# Mutating a minibinder against an archaeal exosome protein

The target was an exosome protein from Candidatus Woesearchaeota.

Target sequence: MKLFANNVSLRVFVKEGEDKAKIIETLKSLVSLDLTREKLKIKQDTSGCLKLSPITICTIELIKRRHVHMFLESLFSKFTSEQIQKLFDQAESRLDDQCFFFIRLDKERLMGDEYWITDGGDCFHIRISIAAFPAHKERAISVVREMLEFYNTR

Starting binder: NSEIEKRVYKLLEEIVAENPGWTAKEVLEEAKSRAPPEEAKEINGRRDDLADYAEDLLNQVRNQ

Computed backbone of the complex, before any changes:
Amino acid sequence: MKLFANNVSLRVFVKEGEDKAKIIETLKSLVSLDLTREKLKIKQDTSGCLKLSPITICTIELIKRRHVHMFLESLFSKFTSEQIQKLFDQAESRLDDQCFFFIRLDKERLMGDEYWITDGGDCFHIRISIAAFPAHKERAISVVREMLEFYNTR
Amino acid sequence: NSEIEKRVYKLLEEIVAENPGWTAKEVLEEAKSRAPPEEAKEINGRRDDLADYAEDLLNQVRNQ
């Protein structure tokens, strides 16, 4: 199996008054792996600074090659052809200088089982560490496009 | 590293508290400027989600 990504980080913020249990349930569904069986844990950090309402930061890291592959296969199977083409066309703008590729999924829509790629801030954050060698942006763009073609079997 | 991430969250909270009129981008650039190299690297690698975190903090401060 060709390696497209070294790891994946999934993150979502839970603000005061939001349904934390539902958001965490949605994050688990997004990962699409049995967390207990796979020995994966969702990390929760809570901001505790004075006078500010708490924000809980929920993070899960996928490091094993099999976990990364299973997640990417599941994720890209949920997108329409138009969404895949959007990511393909935007590959450069979604990559940073550390070869991280970013996808945002609308929070409320995903809680309703709709995969909607958004530019808005109220979202689930997906960060994919692209396996580019050498690790520079033009190579990473090529790898992202290969990844999208590989997982878009239709 | 978890300790690096916690220090980054605290730094963003401090900058937002000091500068409630700033944008999330300005908060992140200031955080990068103040931070030791390992925290600055974390901020760069987490720029996408930390921008939203900073915006959420700014919205709280603005709504007080």
């Amino acid at each position: 199996m060709k390696l497209f990504a070294n790891n994946v980080s999934l993150r979502v913020f839970v603000k005061e008054g939001e349904d934390k249990a539902k958001i965490i349930e949605t994050l688990k569904s997004l990962v699409s792996l049995d967390l207990t069986r796979e020995k994966l844990k969702i990390k929760q950090d809570t901001s505790g600074c004075l006078k500010l309402s708490p924000i809980t930061i929920c993070t899960i890291e996928l490091i094993k090659r099999r976990h990364v592959h299973m997640f990417l296969e599941s994720l890209f199977s949920k997108f329409t052809s138009e969404q895949i083409q959007k990511l393909f066309d935007q590959a450069e703008s979604r990559l940073d200088d550390q070869c991280f590729f970013f996808i945002r999924l609308d929070k409320e829509r995903l809680m309703g089982d709709e995969y909607w790629i958004t530019d808005g801030g109220d979202c689930f954050h997906i960060r994919i560490s692209i396996a580019a060698f050498p690790a520079h942006k033009e190579r990473a763009i090529s790898v992202v496009r290969e990844m999208l073609e590989f997982y878009n079997t239709r | 590293n978890s300790e690096i991430e916690k220090r980054v969250y605290k730094l963003l909270e401090e900058i937002v508290a000091e500068n409630p009129g700033w944008t999330a981008k300005e908060v992140l650039e200031e955080a990068k400027s103040r931070a030791p190299p390992e925290e600055a690297k974390e901020i760069n690698g987490r720029r996408d989600d930390l921008a939203d975190y900073a915006e959420d903090l700014l919205n709280q401060v603005r709504n007080q």

All structures and binding changes here were computed rather than measured, with each outcome reflecting how a structure prediction model rated that variant's interface.

## Step 1: D56I

D56I, in binder helix 3, gave a large predicted gain and became the running best. The aspartate had formed a salt bridge with target K15. Isoleucine still lay against K15 and also reached target F13 and I55, suggesting that covering these hydrophobic strand residues was worth more than the charge pair.

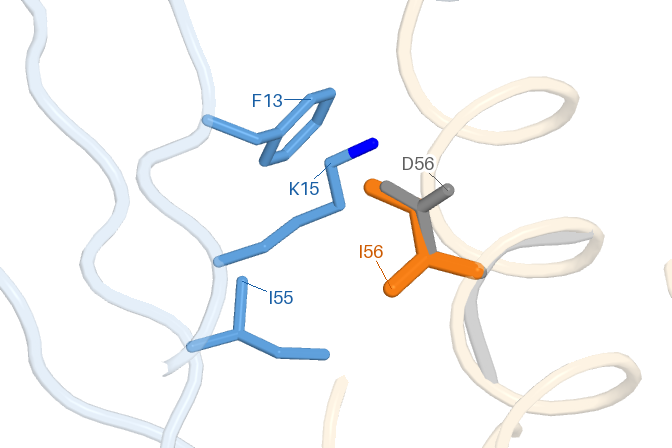
D56I, with the old side chain in gray, the new one in orange, and target F13, K15 and I55 in blue. The close-ups each come from a single predicted structure, whose polar contacts are dashed; the text follows the consensus of the predictions, so the two can differ.

## Step 2: D49A

Predicted affinity fell with D49A, also in helix 3. Alanine still touched target F13 and H125 but gave up the salt bridge and packing with target R11. Losing the carboxylate beside these polar side chains probably accounted for the cost.

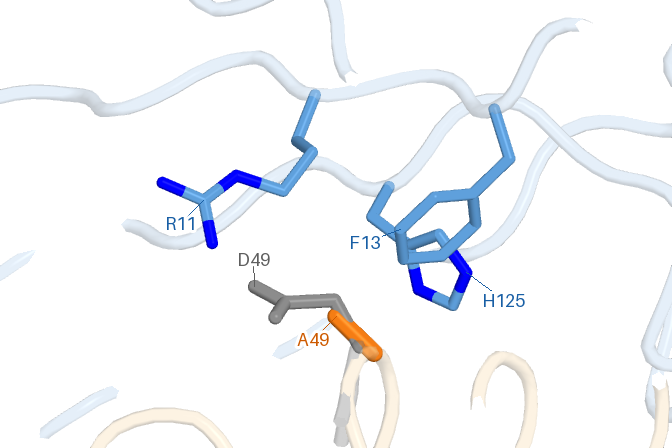
D49A beside target R11, F13 and H125.

## Step 3: D52L

D52L was predicted to be very damaging. Leucine at this helix 3 site touched more of the target, adding R104 and C123, but could not keep the aspartate's hydrogen bond to target H125. The extra packing was apparently a poor substitute for that polar contact.

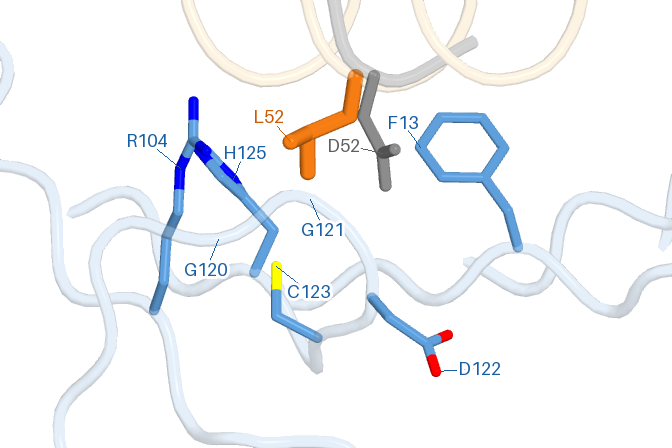
D52L among target F13, R104, G121, C123 and H125.

## Step 4: R46N/Y53F

The helix 3 pair R46N/Y53F produced a large predicted loss. Binder R46 had made a hydrogen bond to target S9 and a salt bridge with target E61, whereas the shorter asparagine bonded only to target R127. Binder F53 kept the ring's packing against target F13, I55 and I57 but lost the hydrogen bond to S47. This step alone could not separate the two effects.

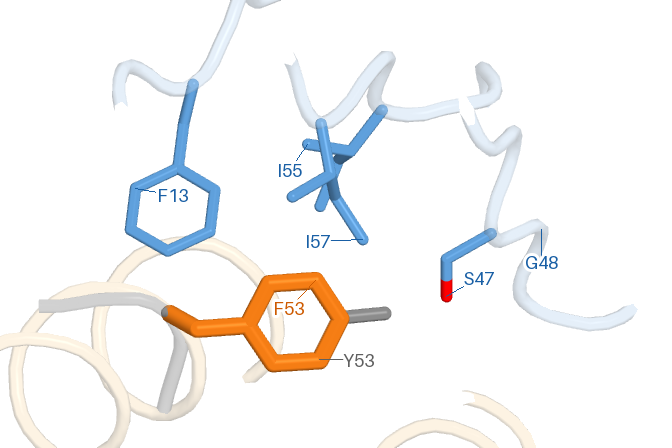
Y53F near target F13, S47, I55 and I57.

## Step 5: D49P/L57S

With D49P/L57S, predicted affinity fell sharply. Proline removed the salt bridge to target R11 and may have strained helix 3. Farther along that helix, serine gave up the leucine's hydrophobic contact with target I55. Either mutation, or both, could have been responsible.

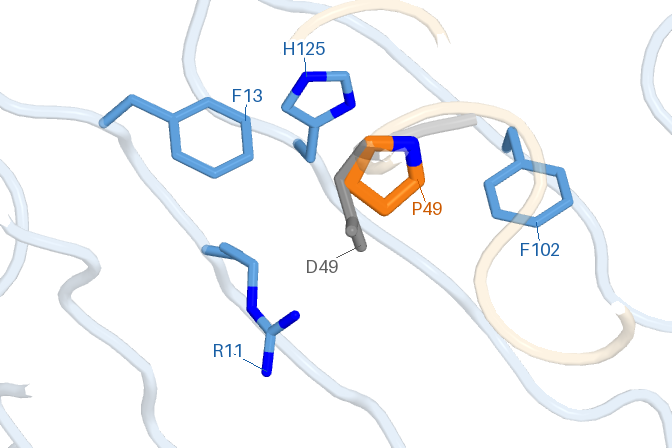
D49P with target R11, F13, F102 and H125.

## Step 6: D49V

D49V led to a large predicted loss. Like alanine, valine stayed against target F13 and H125 but lost R11. Its branched side chain is also less comfortable in a helix, which may explain why it fared worse.

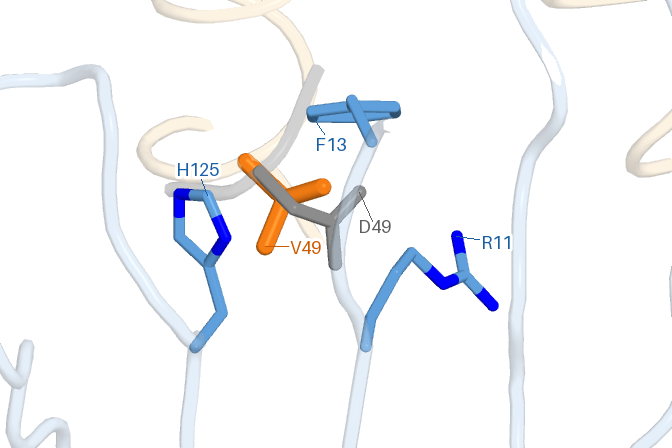
D49V next to target R11, F13 and H125.

## Step 7: Y53R

Y53R was predicted to be severely damaging. The tyrosine had rested on target F13, I55 and I57 and hydrogen-bonded to S47. The variant could not be placed reliably on the target, so its contacts are unknown, though a charged side chain would plausibly suit this hydrophobic patch poorly.

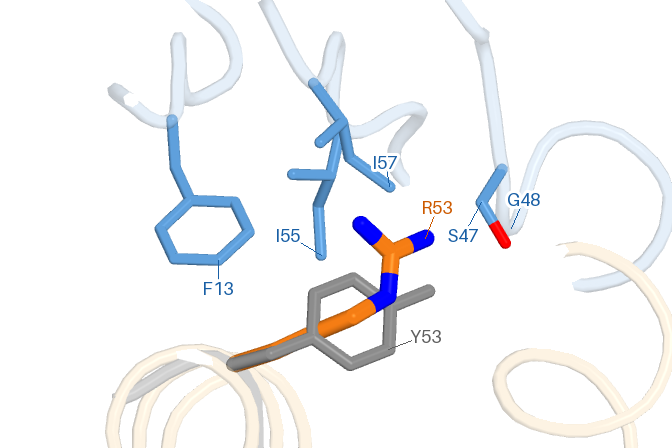
Y53R, overlaid on the earlier design's pose, with target F13, S47, I55 and I57.

## Step 8: R46Y

R46Y brought a predicted loss. Tyrosine hydrogen-bonded to target S9, E61 and R127 and removed a positive charge from beside target R11 and R127, which looked attractive. However, like asparagine, it could not form the salt bridge to E61, so that charge pair may have outweighed the nearby repulsion.

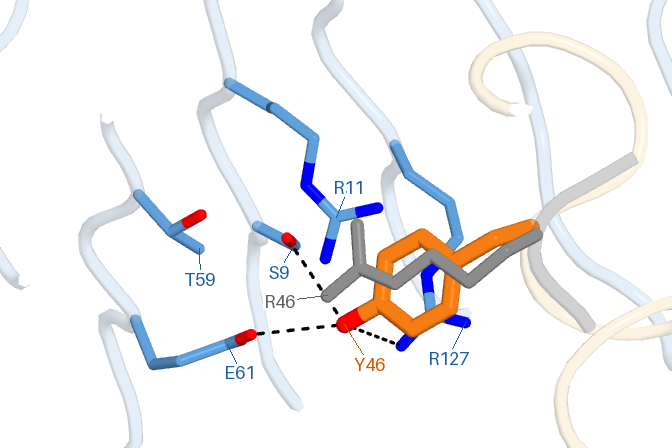
R46Y among target S9, R11, E61 and R127.

## Step 9: D49W

Predicted affinity dropped steeply with D49W. Tryptophan spread across target S9, R11, H125 and R127, but the salt bridge disappeared. So did the backbone hydrogen bonds from binder N44 to target Q98 and from binder G45 to target R127, suggesting that the bulky ring disturbed how helix 3 sat.

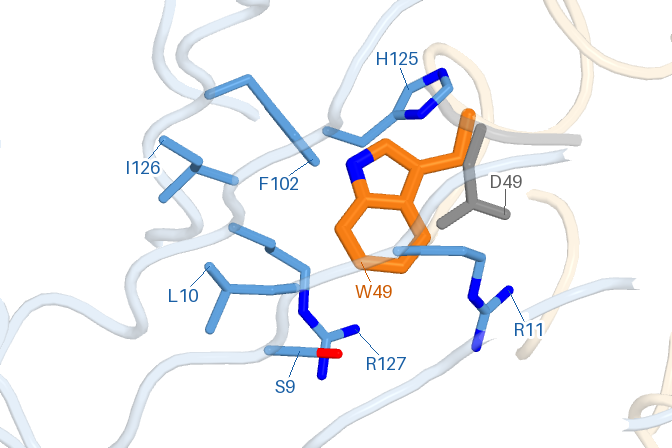
D49W alongside target S9, R11, H125 and R127.

## Step 10: S2Q

S2Q was predicted to be tolerated, with essentially no change, and was not kept. The serine, at the start of helix 1, had no consistent target contact. Glutamine reached target K43, but this peripheral touch seemed to add little.

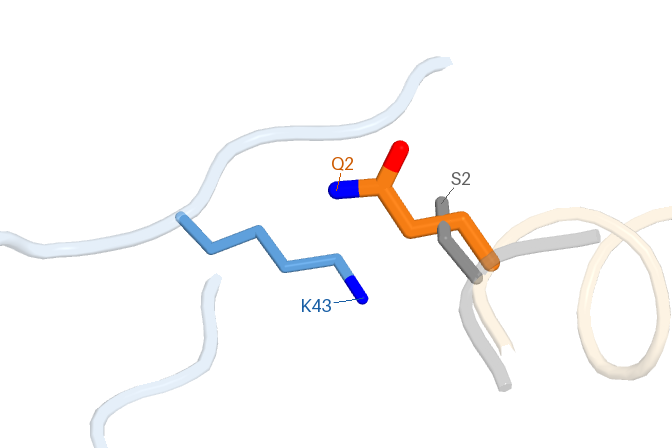
S2Q near target K43.

## Step 11: D48T

D48T, in helix 3, was predicted to be damaging. The aspartate had touched target F102, formed a salt bridge with R104 and hydrogen-bonded to H125. Threonine only packed against F102 and R104, apparently offering too little in exchange for the contacts it removed.

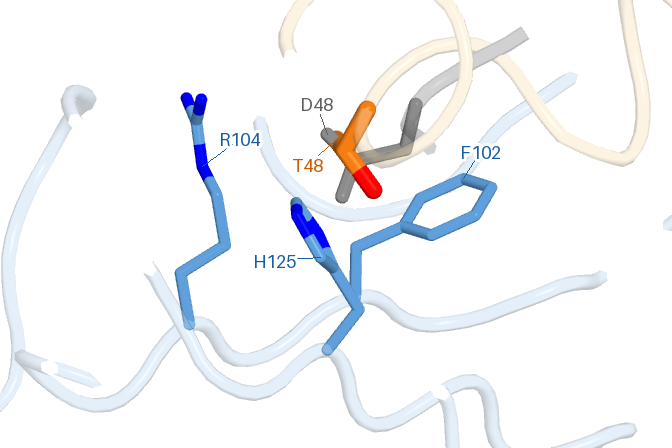
D48T beside target F102, R104 and H125.

## Step 12: Y53Q

A large predicted loss followed Y53Q. As with arginine, no dependable binding arrangement emerged. The two results suggested that target F13, I55 and I57 favored an aromatic ring over a flexible polar chain, whether charged or neutral.

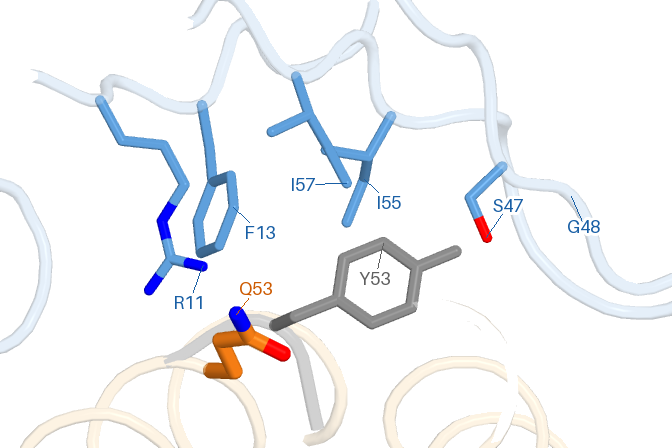
Y53Q with target F13, S47, I55 and I57.

## Step 13: N44D/Y53F

Predicted affinity rose with N44D/Y53F, and both mutations joined D56I in the running best. Binder position 44, in helix 3, kept its backbone hydrogen bond to target Q98. Binder F53 retained the hydrophobic packing and touched target S47 without hydrogen-bonding to it.

These contacts did not explain the gain, and neither mutation could be credited alone. Phenylalanine was evidently acceptable, however, making R46N the likelier cause of the loss in step 4.

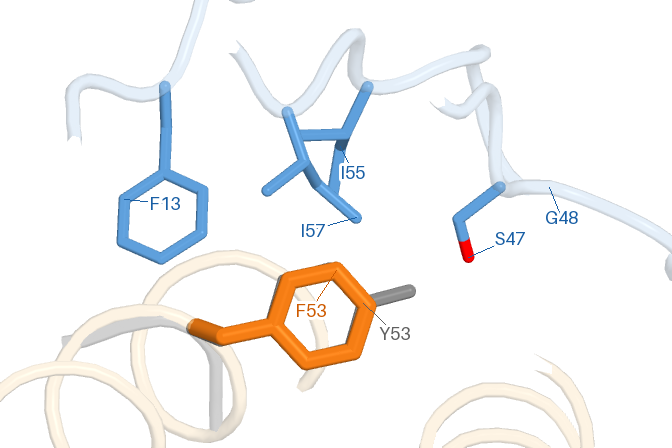
Y53F beside target F13, S47, I55 and I57.

## Step 14: D48P

D48P was predicted to be advantageous and was carried forward. Proline kept the contact with target F102 while giving up the polar bonds to R104 and H125, so those bonds were dispensable in this design. Elsewhere, binder Y9 gained packing against target F13, and binder K41 engaged target Q98.

Threonine had also brought K41 to Q98, yet had fared poorly in the earlier background. Proline's rigid, nonpolar ring may have suited F102 or the local backbone better.

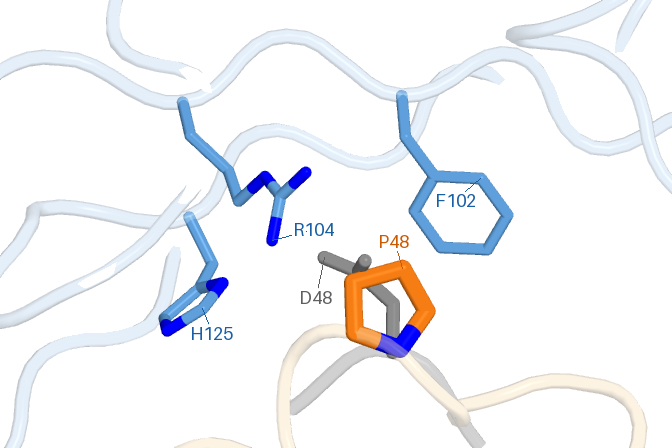
D48P near target F102, R104 and H125.

## Step 15: K6R/D49P

K6R/D49P caused a large predicted loss. In helix 1, arginine turned a glancing contact with target D45 into a salt bridge. Binder D49 by now hydrogen-bonded to target H125 instead of pairing with R11, and proline lost that bond while packing against target F13 and H125. The earlier results at position 49 made D49P the main suspect.

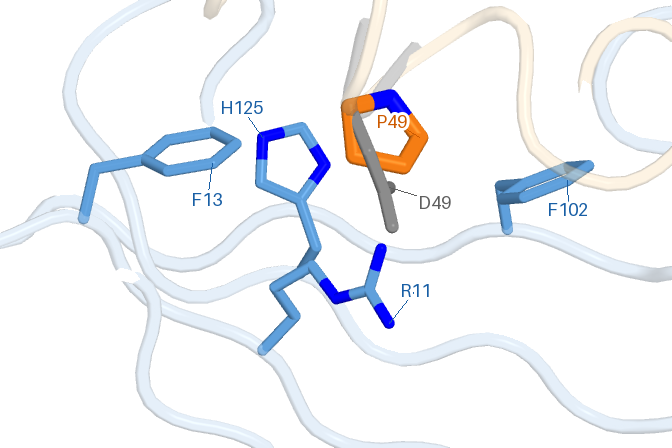
D49P among target R11, F13, F102 and H125.

## Step 16: E13Q

Predicted affinity fell with E13Q in helix 1. The glutamate had hydrogen-bonded to target S47 and the backbone of G48. Glutamine kept the S47 bond, shifted its backbone bond to S47 and also touched target L52. Losing the charge or the G48 bond may have mattered, but the contacts gave no clear answer.

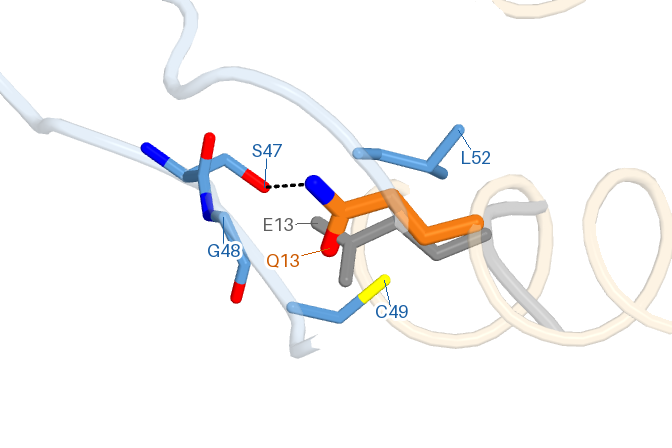
E13Q next to target S47, G48, C49 and L52.

## Step 17: A17V

A17V left predicted affinity about level and was not adopted. Alanine at this helix 1 position had no lasting contact with the target, whereas valine reached L52 in a target loop. That added hydrophobic contact brought no evident benefit.

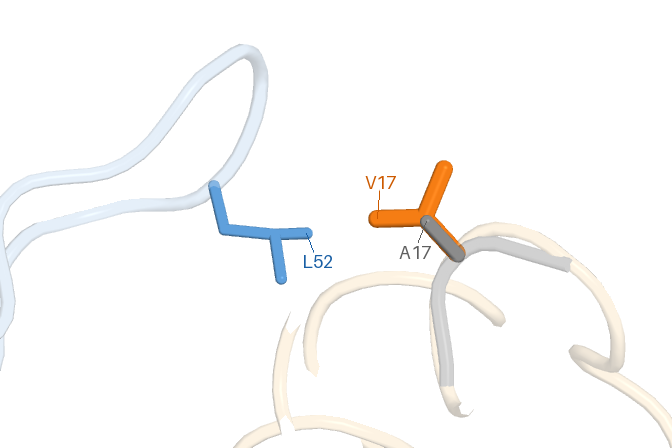
A17V beside target L52.

## Step 18: K6R

K6R alone was predicted to be neutral, and the running best stayed unchanged. The lysine had only grazed target D45, and this time arginine held no stable contact. Its harmlessness here pointed to D49P as the source of the loss in step 15.

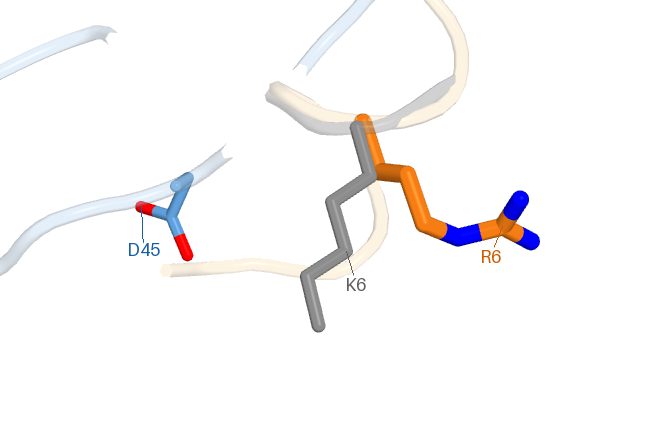
K6R near target D45.

## What this target wants from a binder

The best design overall carried N44D/D48P/Y53F/D56I, with a large predicted gain over the start and a confidently modelled interface.

Final binder: NSEIEKRVYKLLEEIVAENPGWTAKEVLEEAKSRAPPEEAKEIDGRRPDLADFAEILLNQVRNQ

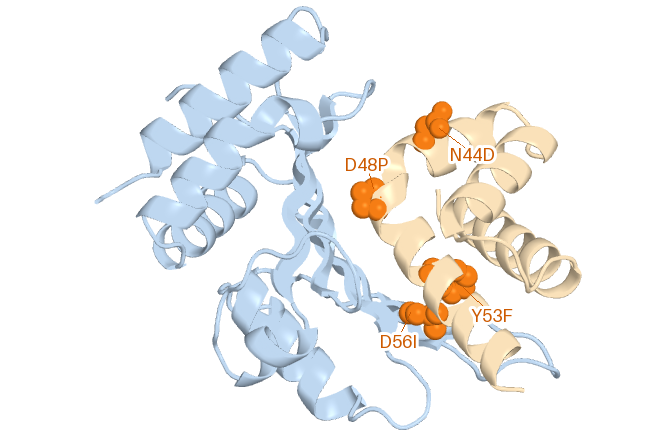
The final complex, with the target in pale blue, the binder in pale orange and the mutated side chains as orange spheres.

The predictions favored an interface carried mainly by binder helix 3 lying against the target's strands. Over the patch around target F13 and I55, they preferred an aromatic ring at binder position 53 and a hydrophobic isoleucine at 56, with binder L57 packing alongside. Proline was the best residue tried at binder position 48, against target F102.

Next to that patch, the predictions favored charged binder side chains: R46 for target S9 and E61, D49 for target R11 or H125, and D52 for target H125. On helix 1, glutamate was preferred at position 13, facing target S47 and G48, while the single mutations at 2, 6 and 17 made little difference.

The changes to avoid, by these predictions, were flexible polar residues at binder position 53, neutral replacements for R46, and nonpolar replacements for D49 or D52, even when they touched more of the target.